A binder to this site on the ribonuclease VapC from Pseudonocardiaceae faces two kinds of chemistry side by side. The surface is mostly helical, with leucines and phenylalanines near an arginine in one part and a run of aspartates in another. The problem is to cover the nonpolar groups without leaving charged ones cut off from both water and a partner.

Target sequence: MIESVVDSSAILELFTAAQPSRGLRTRFLASGNAAPALLDAEVAHVLRRMARRGELSEQDAHDTLMDIRDSPISRSPHQPLVPRVWELRGSVTAYDAMYIALAEALDVPLLTCDAKLAGSNGHNAKIELFAQD

Starting binder, a nanobody: EVQLVESGGGLVQPGGSLTLSCAASGSISSIKAMAWYRQAPGKKRELVAGIRSPFPTIYMDSVKGRFTISRDNAKNSVYLQMNSLRAEDTAVYYCAAARRAFGLELEKINYWGQGTLVTVSS

Predicted structure:
């Protein structure tokens, strides 16, 4: 049963932090999680940047990306979400709107470590903010 | 390179308890998963229990409820608490580590310890 949507900041906290937020880990493990398919592109982009900055090795970035690919996060296609994403264009980026629209459609909270997303307005998603370590 | 050193094996009576320890050293930041495997004489090596961040621990069916895997990040150590031991638990127990969270399948294990013998006998 899907009980939450997770964004890239939450996933990166879970998979790359030395001591991920306990609250986030507990929420993530309690139930099934979903994300728009773009999750994988976003995490790949961030992991590439982290490796270029020396924050983790190229090998660790690759292995982390493969683990995120293989994790039991349900990926949702974007096509059904597009009309709602367009409606939200005045309030949030299209990238954020994909996560918001999915959370609204599933009627579940969106888990994030991004305070700007958590403070966003103009939509009906319930957003839970977790601290990054 | 990662080194894994097991300890805690020995002789124990049926119904008894034993705690295995595995200390990891070297380039341990690359390790995403650790596990205990065991191999009885004449049998294939089999996964007993695994711990992999951020996912729940896994256990083979025959040890569920009797064995507990745990990790002490401060000591870079993994433990296997074995309770209600049976003769069938007699085996050499191996610590294993993988660079991938989903790398605990036998062929995907990156590092192995030397093994520690557990004998369950009267």
């Amino acid at each position: 049963m899907i009980e939450s949507v997770v964004d890239s900041s939450a996933i990166l906290e879970l998979f790359t932090a030395a001591q991920p937020s306990r609250g986030l880990r507990t929420r993530f493990l309690a139930s099934g999680n979903a994300a728009p398919a773009l999750l994988d592109a976003e995490v790949a982009h961030v992991l590439r940047r982290m490796a270029r900055r020396g924050e983790l090795s190229e090998q660790d970035a690759h292995d982390t990306l493969m683990d995120i690919r293989d994790s039991p996060i349900s990926r949702s296609p974007h096509q059904p979400l597009v009309p709602r994403v367009w409606e939200l264009r005045g309030s949030v980026t299209a990238y954020d709107a994909m996560y918001i629209a999915l959370a609204e459609a599933l009627d579940v909270p969106l888990l994030t470590c991004d305070a700007k997303l958590a403070g966003s307005n103009g939509h009906n998603a319930k957003i839970e903010l977790f601290a990054q370590d | 390179e990662v080194q894994l050193v097991e300890s805690g094996g020995g002789l124990v009576q049926p119904g008894g308890s034993l705690t295995l320890s595995c200390a990891a050293s070297g380039s341990i930041s690359s390790i995403k998963a650790m596990a205990w495997y065991r191999q009885a004489p004449g049998k294939k090596r089999e996964l007993v229990a695994g711990i992999r961040s951020p996912f729940p621990t896994i256990y083979m069916d025959s040890v569920k409820g009797r064995f507990t895997i745990s990790r002490d990040n401060a000591k870079n150590s993994v433990y296997l608490q074995m309770n209600s031991l049976r003769a069938e638990d007699t085996a050499v127990y191996y610590c294993a580590a993988a660079r991938r969270a989903f790398g605990l399948e036998l062929e995907k294990i990156n590092y192995w310890g030397q093994g520690t013998l557990v004998t369950v006998s009267s």

All structures and binding effects described here are computed rather than measured. Residues are numbered sequentially along each chain, not by an antibody scheme. At the start, binder Pro54, Phe55 and Pro56 in the CDR2 loop face the nonpolar patch, while Arg99 through Phe102 in CDR3 face the acidic stretch. Each variant is made from the best design so far, called the template, and compared with it.

Computed for Pro54 to Glu: tighter binding to the target. Proline rests against target Leu14 and Phe15, whereas glutamate forms a salt bridge and a backbone hydrogen bond with target Arg25. Engaging that arginine plausibly helps, but the whole pose also shifts: binder Phe55 moves from target Pro72 to Leu29, and binder Arg100 trades its salt bridges with target Asp67 and Asp70 for one with Asp63. Glu54 enters the template.

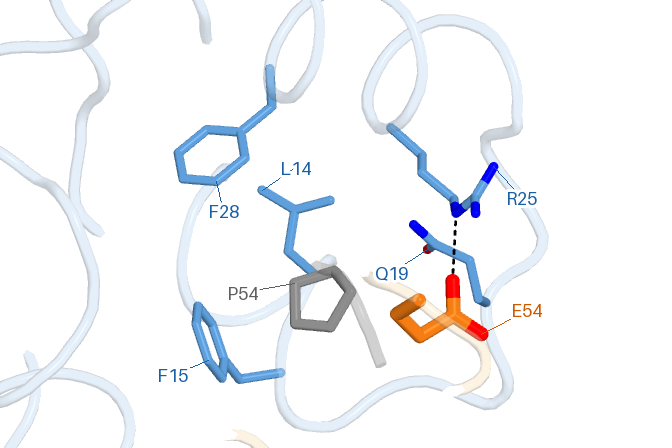
Pro54 to Glu near target Leu14, Phe15 and Arg25, with the old side chain gray, the new one orange and target residues blue. These views use one predicted model apiece and draw its polar contacts as dashes; some don't hold up in repeat predictions, and the text doesn't count them.

Introduced together into CDR3, Phe102 to Leu and Lys108 to Tyr give a predicted affinity that is severely compromised. In the template, Phe102 lies against target Phe15, Ser71 and Pro72, and Lys108 pairs with target Asp70 while sitting close to the like charge of Arg69. The variant cannot be placed reliably on the target, and this comparison alone cannot divide the loss between the changes. Neither is kept.

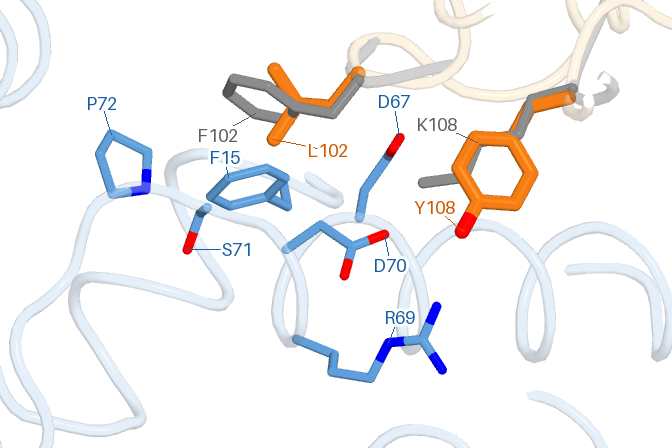
Phe102 to Leu and Lys108 to Tyr, with target Phe15, Arg69, Asp70, Ser71 and Pro72.

The expected consequence of Arg100 to Leu is weakened binding. Leucine preserves the packing against target Asp63, Met66 and Asp67, but cannot form the salt bridge to Asp63. It also removes a positive charge from beside target Arg69, which is evidently too little compensation in such acidic surroundings. Arg100 stays.

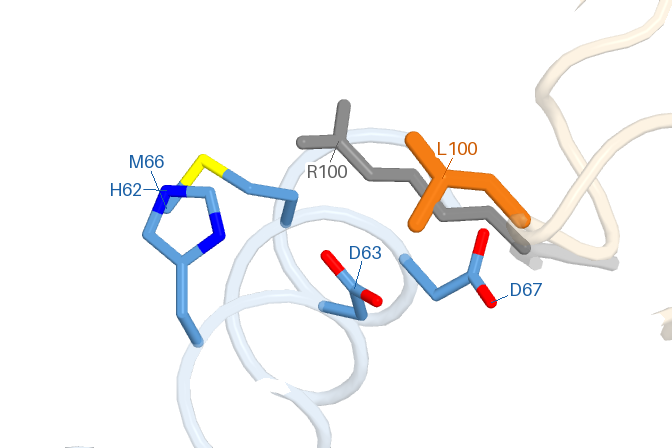
Arg100 to Leu beside target Asp63, Met66 and Asp67.

Computed for Phe102 to Leu alone: much weaker binding. No dependable model of the complex emerges, so this change suffices for a large loss even with binder Lys108 intact. Leucine is hydrophobic too, which suggests that the surface at target Phe15, Ser71 and Pro72 calls for the breadth or flatness of a ring. The template keeps Phe102.

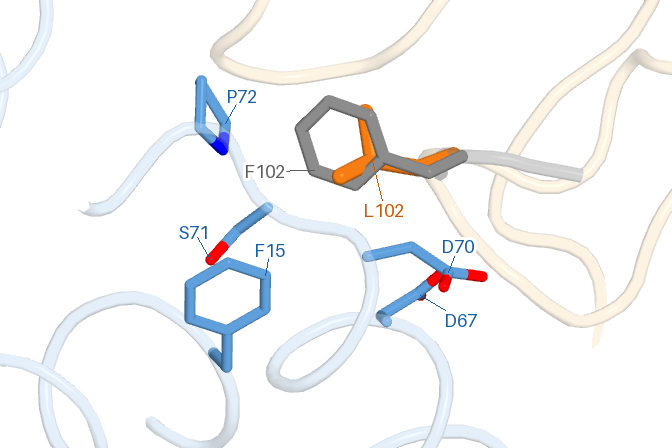
Phe102 to Leu among target Phe15, Asp67, Ser71 and Pro72.

Introduced into CDR2, Thr57 to Pro gives a modelled affinity that is compromised. Neither residue makes a lasting contact with the target, although binder Arg99 loses its packing against target Gln59. Proline restricts the backbone and removes an amide hydrogen, so an indirect effect on loop shape is possible. The change is dropped.

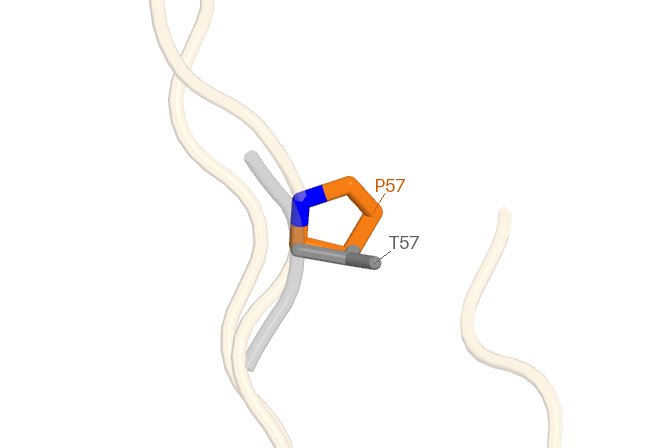
Thr57 to Pro, with no target residue near enough to be drawn.

The predicted consequence of Ala101 to Ile is strengthened binding. Alanine at this CDR3 position offers only a backbone hydrogen bond to target Asp67. Isoleucine retains that bond and adds packing against target Phe15 and Asp67, while binder Phe55 regains target Pro72. The larger side chain probably fills space that a methyl group leaves open between the nonpolar and acidic regions. Ile101 joins Glu54 in the template.

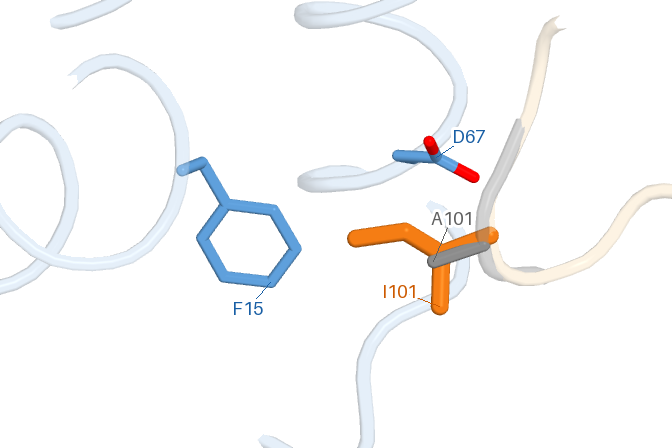
Ala101 to Ile with target Phe15 and Asp67.

Computed for Arg99 to Ser: far weaker binding to the target. Arginine lies along target Gln59 and forms a salt bridge with Asp63, whereas serine manages only a hydrogen bond to Asp63. Binder Phe55 also loses contact with target Pro72. A short neutral donor appears to be a poor substitute for the reach and charge of arginine, and Arg99 is retained.

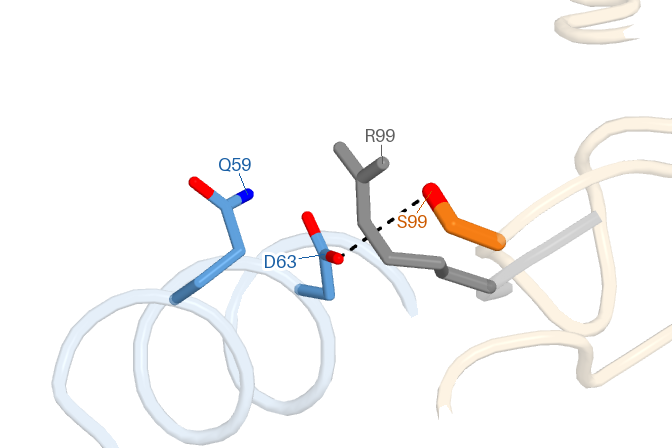
Arg99 to Ser beside target Gln59 and Asp63.

Introduced into the template that now carries Ile101, Thr57 to Pro again lowers the predicted affinity. The position still has no stable partner, but its neighbours lose packing: binder Glu54 with target Pro20, and binder Phe55 with target Phe15. A loss in both backgrounds supports the idea that proline here disturbs how the loop is presented. Thr57 stays.

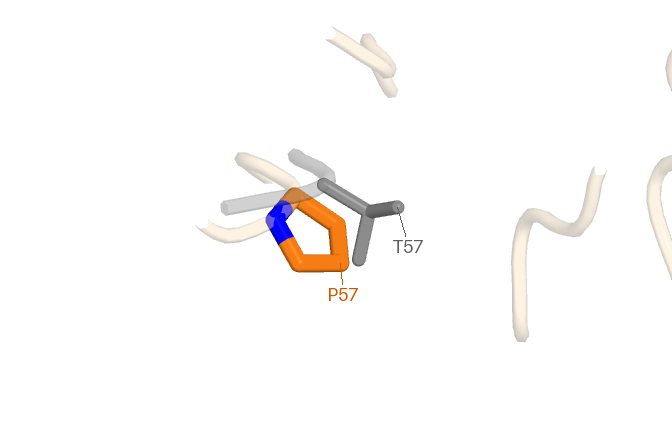
Thr57 to Pro in close-up, with no target residue within drawing range.

The modelled consequence of Phe55 to Thr is greatly weakened binding. The template's ring sits among target Phe15, Phe28, Leu29 and Pro72, and with threonine the binder has no well-defined placement. A small, partly polar side chain presumably cannot span this nonpolar patch. The template is unchanged.

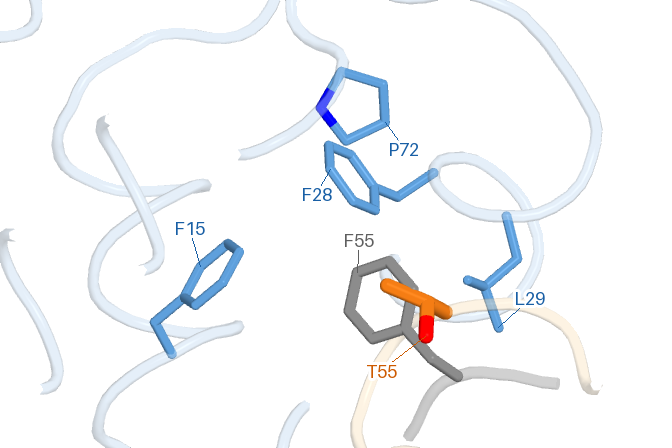
Phe55 to Thr among target Phe15, Phe28, Leu29 and Pro72.

Computed for Arg100 to Tyr: much weaker binding. Arginine runs along target Asp63, Met66 and Asp67 and pairs with Asp63; the tyrosine complex is too uncertain to assign contacts. Both tyrosine and leucine remove the charge, so the larger penalty here may reflect the added difficulty of fitting a rigid ring where a flexible chain lay. Arg100 remains.

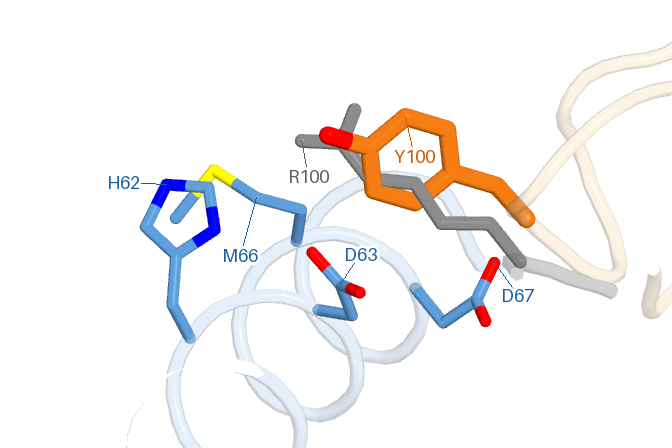
Arg100 to Tyr near target His62, Asp63, Met66 and Asp67.

Introduced as a pair, Ser30 to Met in CDR1 and Pro56 to Arg in CDR2 give a predicted affinity that is sharply reduced. In the template, Ser30 only grazes target Asp60, and Pro56 only grazes target Leu29. Such light contacts do not explain the loss, and the variant yields no trustworthy pose. Proline may support the shape of CDR2, but neither change is isolated, and both are set aside.

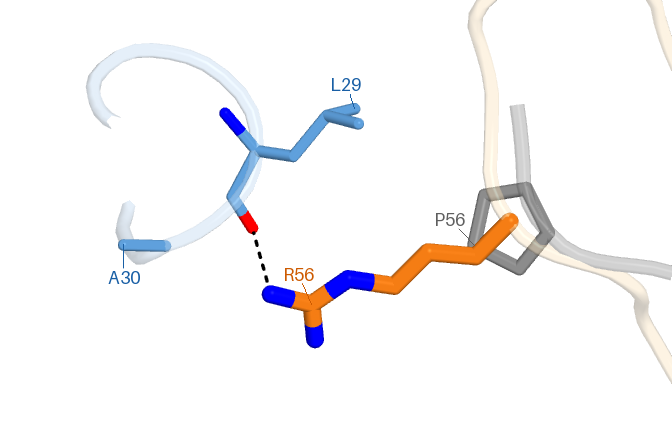
Pro56 to Arg with target Leu29 and Ala30.

The expected consequence of Phe55 to Trp with Lys108 to Tyr is weakened binding. Tryptophan meets the same target residues as phenylalanine, and Tyr108 gives up lysine's faint contact with target Asp70. Elsewhere, binder Glu54 leaves target Pro20, and binder Arg100 switches its salt bridging from target Asp63 to Asp67 and Asp70. The bigger ring reaches no new partner, though either change could be responsible for the loss. Neither is carried forward.

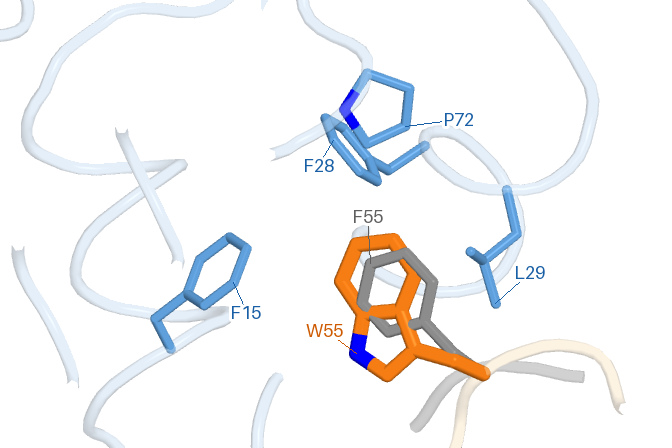
Phe55 to Trp among target Phe15, Phe28, Leu29 and Pro72.

Computed for Glu54 to Ile with Ile109 to Val: tighter binding to the target. Ile54 gives up the salt bridge to target Arg25 and the packing against Pro20 and Arg25, but keeps the backbone hydrogen bond and covers target Leu14 and Phe15. Binder Arg100 exchanges its salt bridge with target Asp63 for bridges to Asp67 and Asp70 and a hydrogen bond to the Met66 backbone, while binder Phe102 leaves target Phe15.

Combining nonpolar packing with the backbone bond at position 54 is a plausible source of the gain. Position 109 in CDR3 has no persistent target contact with either side chain, but an indirect contribution cannot be excluded. Both changes enter the template.

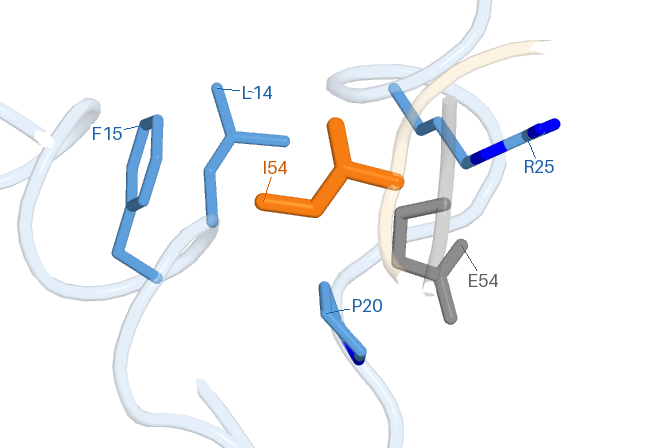
Glu54 to Ile with target Leu14, Phe15, Pro20 and Arg25.

Introduced together, Arg99 to Tyr and Arg100 to Pro give a modelled affinity that is badly compromised. Tyr99 leans on target Gln59 without the salt bridge to Asp63, and Pro100 merely brushes target Asp63 and Asp67. Binder Ser30 gains a hydrogen bond to target Asp60, apparently a poor return for losing both arginines from the acidic helix. The template keeps them.

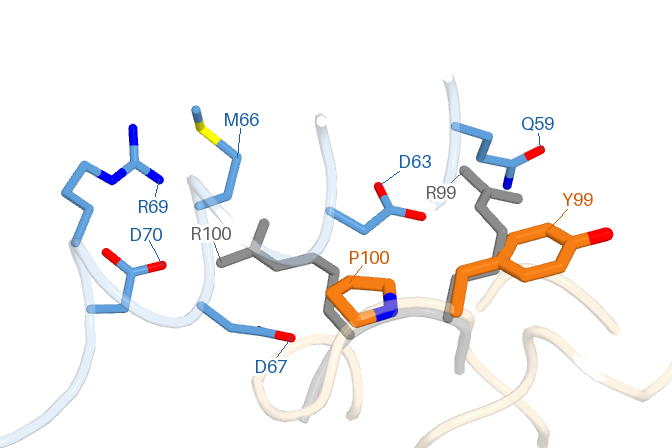
Arg99 to Tyr and Arg100 to Pro along target Gln59, Asp63, Met66, Asp67 and Asp70.

The predicted consequence of Ile54 to Leu is essentially preserved binding. Leucine likewise covers target Leu14 and Phe15 and holds the backbone hydrogen bond to Arg25, adding some packing against that arginine. The position seems indifferent to where this aliphatic side chain branches. With no clear gain, Ile54 stays.

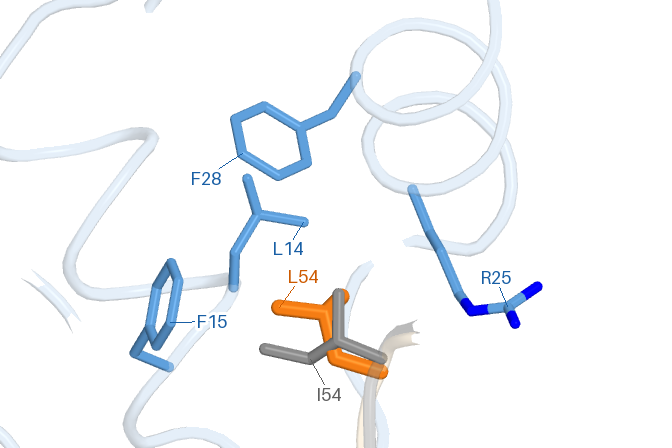
Ile54 to Leu near target Leu14, Phe15, Arg25 and Phe28.

Computed for Ile54 to Glu with Arg100 to Tyr: far weaker binding. The changes remove a nonpolar partner for target Leu14 and Phe15 and a charged partner for target Asp67 and Asp70, and the binder's position becomes uncertain. Tyr100 already caused a large loss in a Glu54 background, which makes it the likelier main cause. Both changes are dropped.

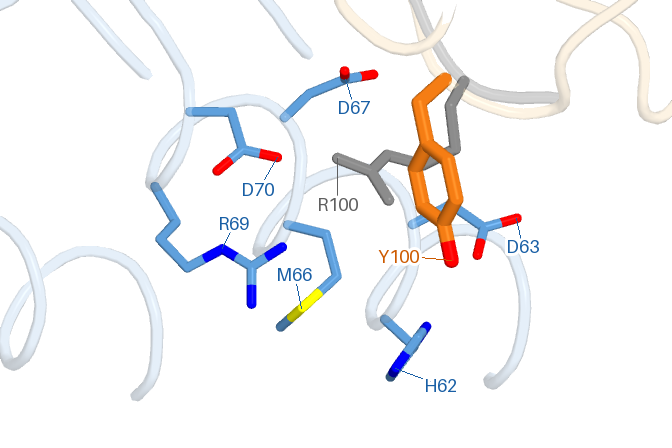
Arg100 to Tyr beside target Asp63, Met66, Asp67, Arg69 and Asp70.

Introduced into the binder, Ser30 to Arg and Arg100 to Ile give an expected affinity that is much lower. Arg30 turns a marginal contact with target Asp60 into packing and a salt bridge. Ile100 still touches target Asp63 and Asp67, but loses Met66 and the salt bridges to Asp67 and Asp70. A new charge pair in CDR1 does not appear to replace what arginine supplies in CDR3, and the template stands.

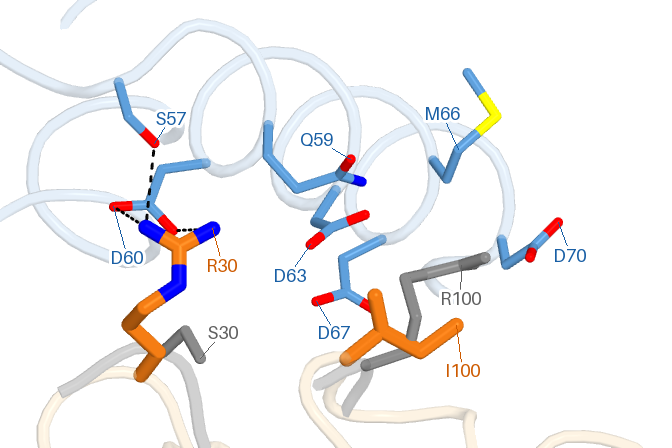
Ser30 to Arg and Arg100 to Ile, with target Asp60, Asp63, Met66, Asp67 and Asp70.

The computed consequence of Pro56 to Leu with Arg100 to Ser is greatly weakened binding. In the template, Pro56 rests on target Leu29 and Arg100 lies across the acidic helix; the variant has no reliable bound arrangement to compare. The result agrees with the other replacements of Arg100, although the share due to Leu56 is unknown. Neither change is kept.

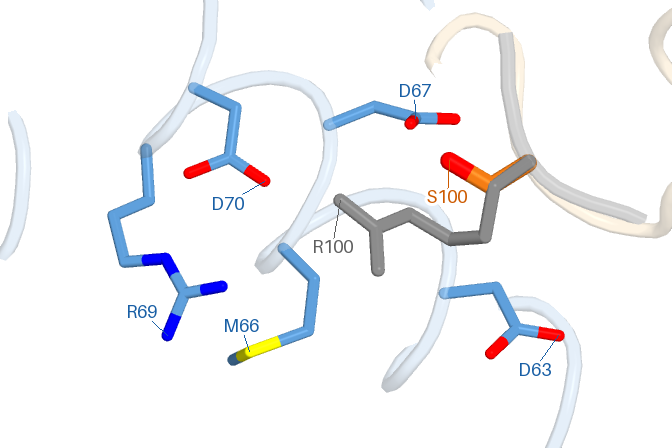
Arg100 to Ser, with the variant laid onto the template's pose near target Asp63, Met66, Asp67 and Asp70.

The best design of the series differs from the start by Pro54 to Ile, Ala101 to Ile and Ile109 to Val. It is predicted to bind far better than the starting nanobody, and its interface is modelled with confidence.

Final sequence: EVQLVESGGGLVQPGGSLTLSCAASGSISSIKAMAWYRQAPGKKRELVAGIRSIFPTIYMDSVKGRFTISRDNAKNSVYLQMNSLRAEDTAVYYCAAARRIFGLELEKVNYWGQGTLVTVSS

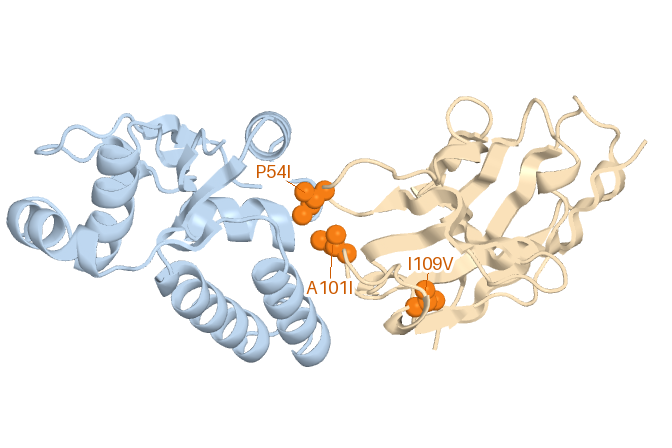
The whole final complex, with the target pale blue, the binder pale orange and the side chains that differ from the start as orange spheres.

Against the target's nonpolar patch, the predictions favor a hydrophobic CDR2. Binder position 54 takes isoleucine or leucine, covering target Leu14 and Phe15 while its backbone bonds to Arg25. Position 55 does best with phenylalanine among target Phe15, Phe28, Leu29 and Pro72. Binder Pro56 rests alongside on target Leu29, although its contribution, like that of binder Val109, is never tested alone.

Against the acidic helix, the predictions favor arginine at binder positions 99 and 100, the first pairing with target Asp63 and the second with Asp67 and Asp70. Next to them, isoleucine at 101 spans target Phe15 and Asp67, and phenylalanine at 102 lies over target Asp67, Asp70 and Ser71. The changes to avoid in the binder are neutral replacements for either arginine, smaller nonaromatic side chains at 55 or 102, and proline at 57, which costs predicted affinity without any steady contact of its own.